Scientist: An arginine stands on a helix at this site, close to a run of hydrophobic side chains. It belongs to our target, UPF0102 protein FD169_7 from Bacillota.

The target sequence is: MNKQALGQRGEVLACDYLRSTGHHIVCTNYRTRRGEIDIIAIKDGVLTFVEVKYRTDLELGHPAEAITKSKLSKFRITVLEYLQQKEIPAFSDMKFDAITILEYPGQPPQLELFEHILGP

The starting minibinder, 90 residues long, is: PPLSLLQIIALFIYFEAKYELKKMKDKEEAEKILADMQELADIVASPDMTPDQAIELIKKYRDKYSKNPDIYTVLQSNIEAIKQYVKDNQ

How do they fit together?

Colleague: Every structure and outcome here is a computational prediction, with no experimental measurement behind it. The arginine is the target's R76, which forms a salt bridge with the binder's E16. The binder's first helix lies across that target helix and the neighboring strand residues, while its fourth helix reaches target R34, L80, Q84 and P120. Each mutant is compared with the baseline, the best design so far.

Scientist: Would swapping I to V at position 8 of the binder weaken predicted binding?

Colleague: No, it is predicted to bind about as well, so the baseline stands. In the first helix, I8 rests against target L80, L83 and Q84. Valine, one carbon shorter, loses Q84 but still reaches both leucines, which may be the contacts that matter.

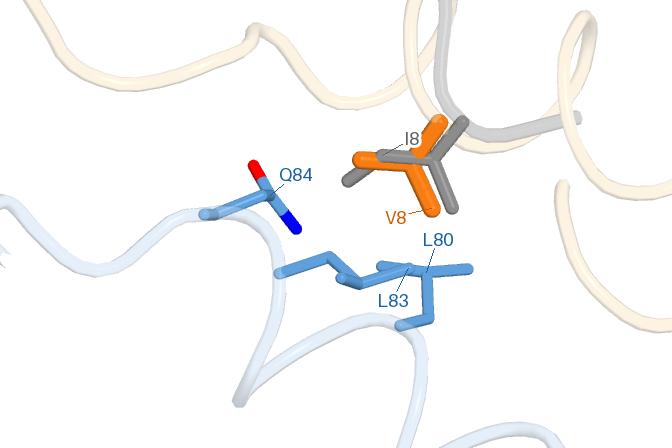
I to V at position 8 beside target L80, L83 and Q84, with the old side chain gray, the new one orange and target residues blue. Throughout, dashed lines are the polar contacts of just the one model drawn; only those that persist from model to model count as bonds in the text.

Scientist: Does E to Y at position 20 weaken modelled binding?

Colleague: No, modelled binding looks unaffected, and E20 stays. This first-helix glutamate hydrogen-bonds to target H116 and touches P120. Tyrosine also makes a hydrogen bond to H116, and leans on that histidine instead of the proline, apparently an even trade.

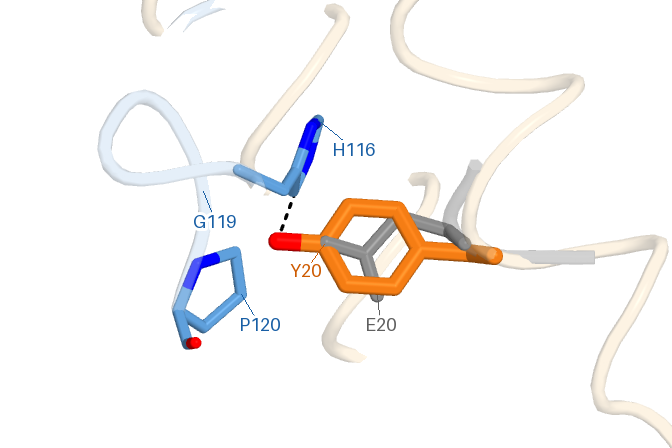
E to Y at position 20, with target H116, G119 and P120.

Scientist: How would you classify F to I at position 12 for predicted affinity: enhancing, neutral or detrimental?

Colleague: Strongly detrimental in the prediction, so F12 stays. Its ring extends from the first helix to target R76, V79, L80, M94 and F96. Isoleucine only grazes that pocket, and binder Y85 loses its packing against the target too. A short, branched side chain probably can't reach far enough in.

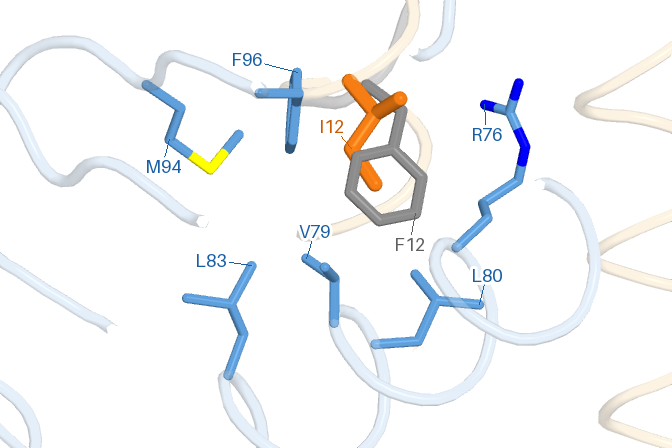
F to I at position 12, with target R76, V79, L80, L83, M94 and F96.

Scientist: Is binding expected to be tighter or looser after S to P at position 4?

Colleague: Looser, by the prediction, and the serine stays. Both residues merely brush target Q84 from the loop before the first helix, so the contacts don't explain it. Serine can cap the start of a helix, and proline may remove that support.

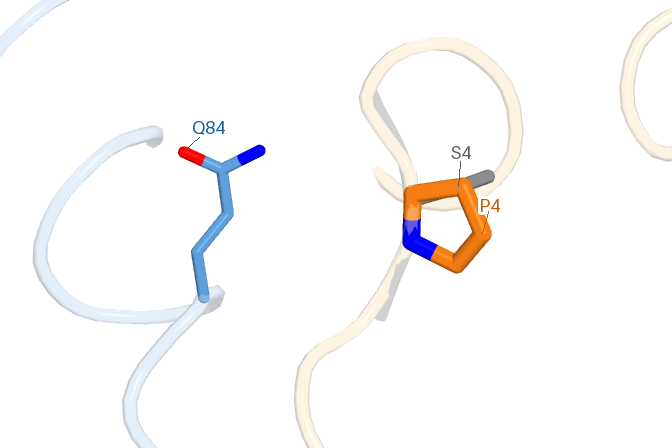
S to P at position 4, near target Q84.

Scientist: Would you keep E to Q at position 16 or drop it?

Colleague: Either would do, since predicted binding doesn't shift; the baseline retains E16. The salt bridge to target R76 gives way to hydrogen bonds with R76 and the backbone of L118. Binder S77 and N78 also gain hydrogen bonds to the arginine. The negative charge seems replaceable here.

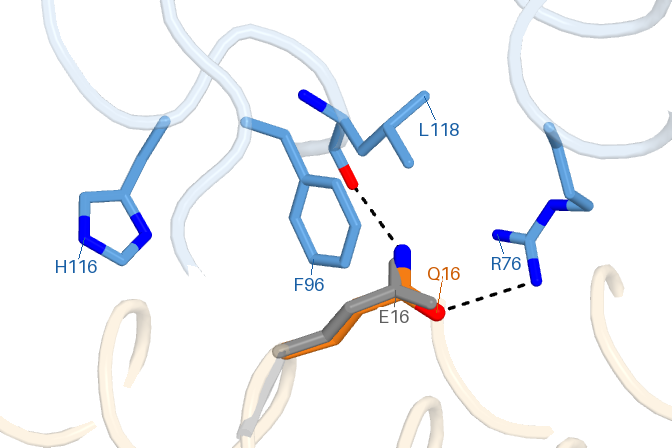
E to Q at position 16, with target R76, F96, H116 and L118.

Scientist: How does D to Y at position 70 look for binding?

Colleague: Unremarkable, with computed binding unchanged, so it isn't adopted. D70, in the fourth helix, sits against target P120. Tyrosine hardly reaches that proline despite its size, which suggests the original contact contributes little.

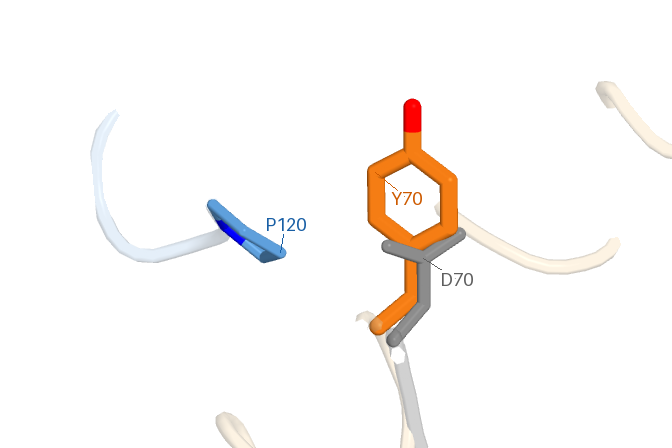
D to Y at position 70, near target P120.

Scientist: Would the mutant with D to E at position 70 bind less well than the baseline?

Colleague: No, about as well in the model, and D70 remains. Glutamate preserves both the charge and the contact with target P120. Together with the tyrosine result, that points to a tolerant position.

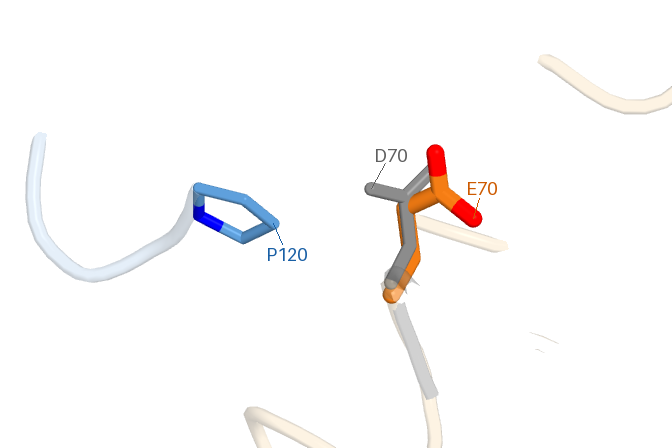
D to E at position 70, near target P120.

Scientist: Does A to G at position 10 weaken binding?

Colleague: No, it is predicted to strengthen it, and this mutant becomes the baseline. Neither residue has a lasting contact with the target from this spot in the first helix, so the contacts offer no explanation. Glycine usually destabilizes helices, so I wouldn't turn this into a general rule.

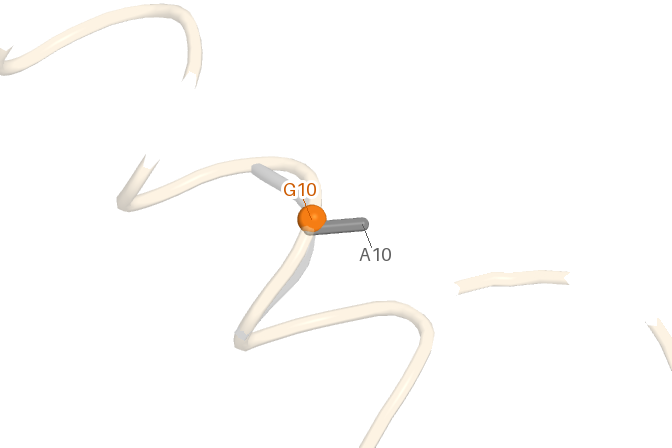
A to G at position 10, with no target residue close enough to be drawn.

Scientist: Is A to L at position 81 enhancing, neutral or detrimental for affinity?

Colleague: Enhancing, according to the model, so L81 joins G10 in the baseline. From the fourth helix, alanine scarcely reaches target R76 and I77. Leucine settles against both, and against L80 as well. It probably fills a gap and buries hydrophobic surface; even arginine offers a nonpolar stretch of side chain to lean on.

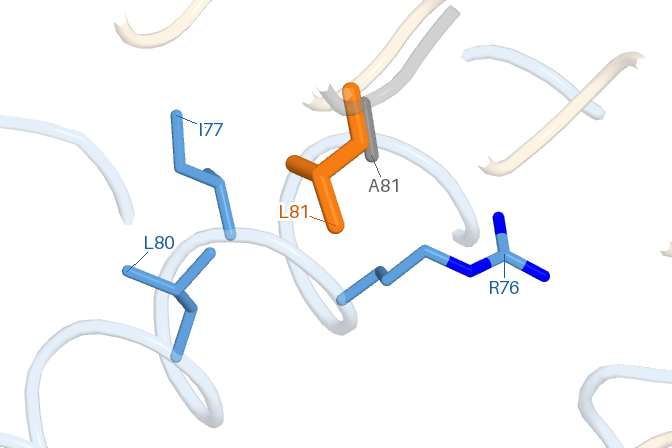
A to L at position 81, with target R76, I77 and L80.

Scientist: Tighter or looser binding after S to D at position 77?

Colleague: Neither, really, in the prediction, so binder S77 stays. This fourth-helix serine only skims target R76, whereas aspartate forms a salt bridge with it. The cost of stripping water from two charged groups may cancel their attraction.

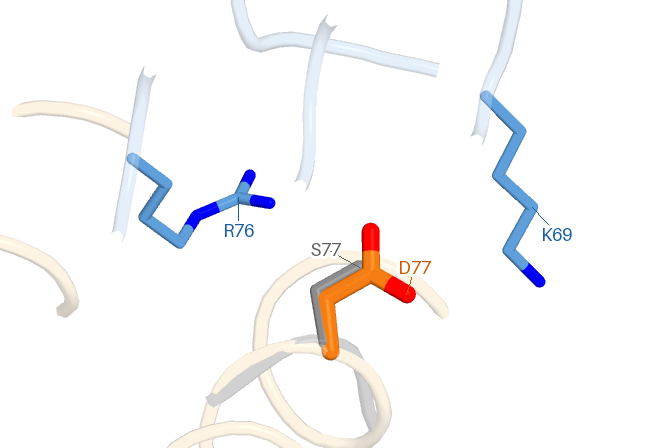
S to D at position 77 of the binder, with target K69 and R76.

Scientist: Keep or drop L to Q at position 5?

Colleague: It makes no difference to expected binding, and the baseline keeps L5. At the start of the first helix, the leucine now only lightly touches target L80 and Q84. Glutamine makes fuller contact with both, but binder Y85 stops packing against target Q84, perhaps offsetting that gain.

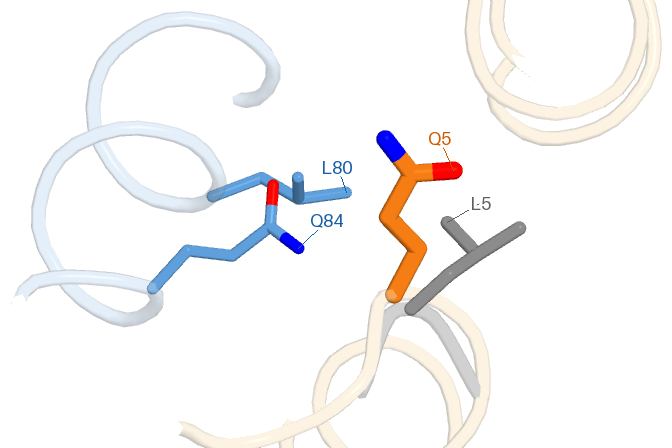
L to Q at position 5, with target L80 and Q84.

Scientist: How does E to Y at position 16 look?

Colleague: Poor: predicted binding deteriorates, so it is set aside. Tyrosine gives up the salt bridge to target R76 and lies against L118 and G119. Binder E20 also loses its hydrogen bond to target H116, and binder L81 its contact with R76. Since glutamine is tolerated, I suspect the bulky ring more than the missing charge.

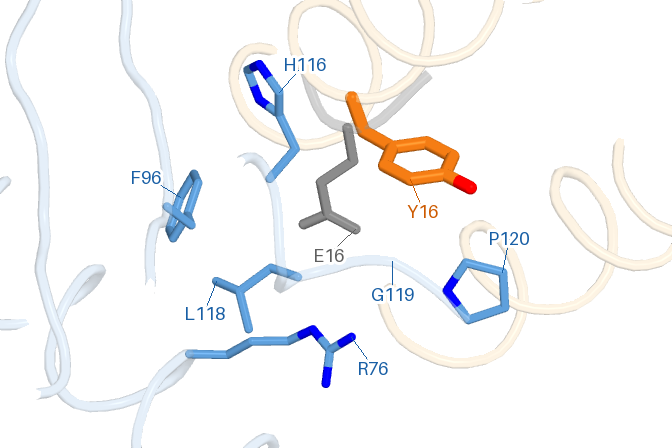
E to Y at position 16, with target R76, F96, H116, L118, G119 and P120.

Scientist: Would the mutant with E to K at position 16 bind less well than the baseline?

Colleague: No, it is predicted to bind better, and K16 enters the baseline alongside G10 and L81. The salt bridge to target R76 goes, and lysine hydrogen-bonds to the backbone of target G119. Binder F12, S77 and N78 all gain contact with target P120, although F12 leaves R76 and E20 again loses its bond to H116. A long, flexible hydrogen-bond donor may help seat the target's tail against the binder, outweighing those losses.

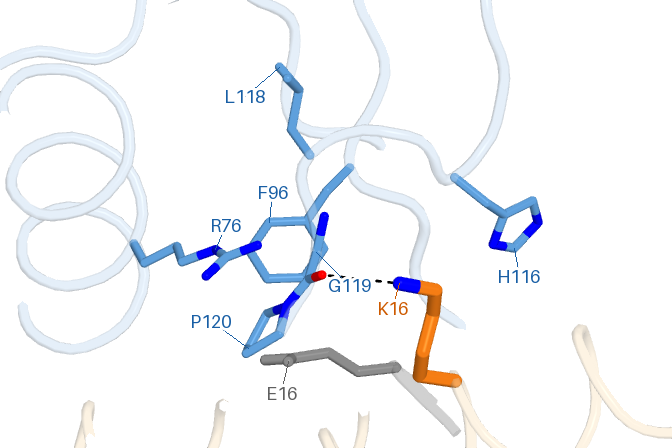
E to K at position 16, with target R76, F96, H116, L118, G119 and P120.

Scientist: Does F to Y at position 15 weaken binding?

Colleague: Yes, the predicted loss is large, so F15 stays. This first-helix ring lies over target S92, D93 and M94. Tyrosine preserves those contacts and adds a hydrogen bond to the S92 backbone, while binder N78 loses target P120. That hardly explains so large a drop, though the hydroxyl may be costly to accommodate.

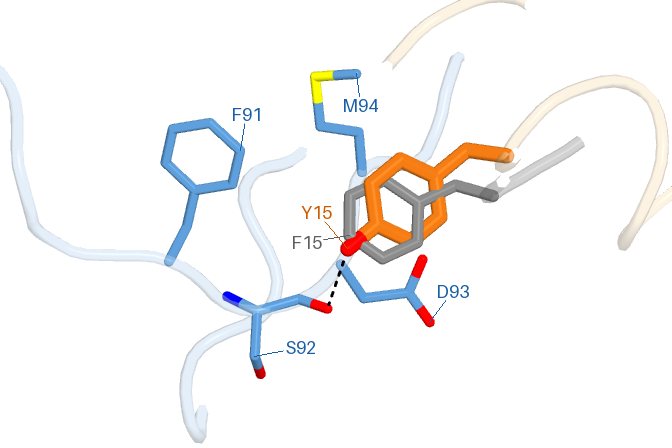
F to Y at position 15, with target F91, S92, D93 and M94.

Scientist: How would you classify F to H at position 15?

Colleague: Strongly detrimental to modelled affinity, and it isn't carried forward. Histidine hydrogen-bonds to target D93 and still touches M94, but loses S92. Binder F12, S77 and N78 come away from target P120, and binder K16 ends up near the like-charged target R76. Both replacements add polarity, so this spot seems to favor a nonpolar ring.

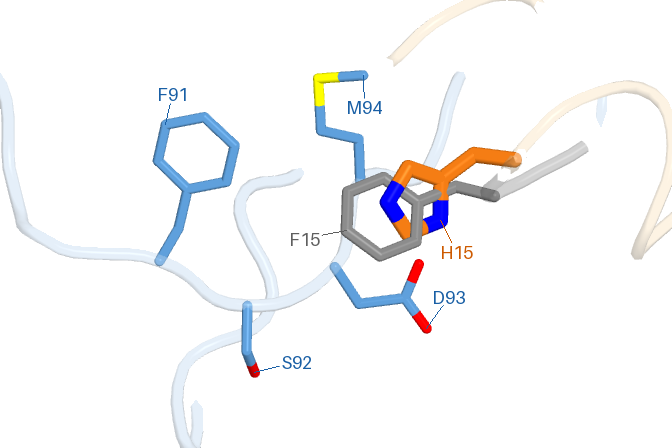
F to H at position 15, with target F91, S92, D93 and M94.

Scientist: Tighter or looser after L to I at position 5?

Colleague: Neither, as computed, so L5 remains. In the current baseline leucine rests on target L80, and isoleucine does the same. With glutamine also tolerated, this position seems undemanding about shape and polarity.

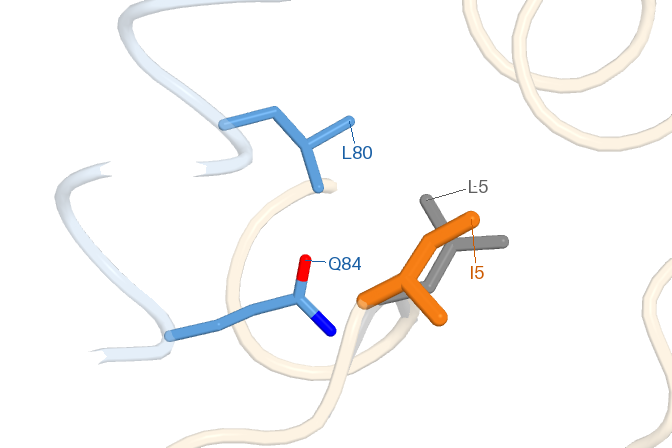
L to I at position 5, with target L80 and Q84.

Scientist: Would you keep F to M at position 12?

Colleague: Predicted binding holds steady either way, and the baseline keeps F12. The ring now contacts target V79, L80, L83, M94, F96 and P120. Methionine loses V79 and L83 but retains the others. Set against isoleucine, tried on an earlier baseline, this suggests that hydrophobic reach matters more than aromaticity.

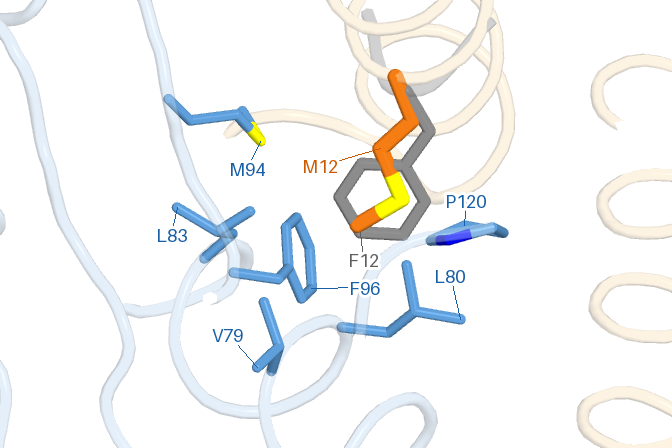
F to M at position 12, with target V79, L80, L83, M94, F96 and P120.

Scientist: How does I to F at position 8 look for binding?

Colleague: Very poor: predicted binding falls sharply, and I8 stays. Isoleucine fits against target L80, L83 and Q84, but with phenylalanine the model finds no reliable placement, so the new contacts are uncertain. Given that valine is tolerated, the ring is plausibly too big for the space.

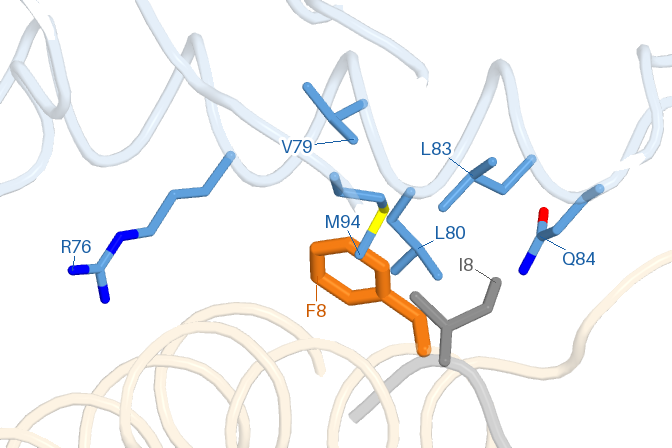
I to F at position 8, with target R76, V79, L80, L83, Q84 and M94.

Scientist: Which design comes out best overall?

Colleague: The one combining A to G at position 10, A to L at position 81 and E to K at position 16. It is predicted to bind far better than the start, with a confidently modelled interface.

Its sequence is: PPLSLLQIIGLFIYFKAKYELKKMKDKEEAEKILADMQELADIVASPDMTPDQAIELIKKYRDKYSKNPDIYTVLQSNIELIKQYVKDNQ

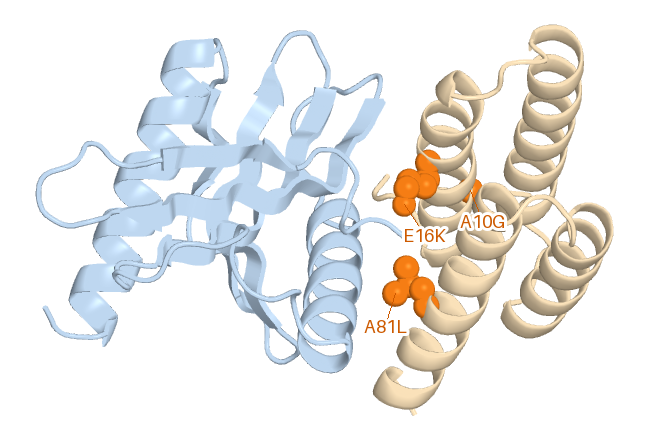
The whole final complex, with the target pale blue, the binder pale orange and the side chains that differ from the start as orange spheres.

Scientist: So what does this target want from a binder?

Colleague: The predictions favor a hydrophobic core supplied by the first helix. That means a small branched residue at binder position 8 against target L80 and L83, a long hydrophobic one such as phenylalanine or methionine at 12 reaching M94 and F96, and phenylalanine at 15 over S92, D93 and M94. They also favor leucine at 81 against target R76, I77 and L80, and lysine at 16 bonding to the target's G119 backbone. Glycine at 10 helps for unclear reasons, while positions 5, 20, 70 and 77 tolerate the swaps tried.

They argue against aromatic bulk at 8 or 16, a short branched side chain at 12, polar rings at 15 and proline at 4. An extra salt bridge or hydrogen bond doesn't by itself promise better predicted binding here; a close hydrophobic fit looks like the safer guide.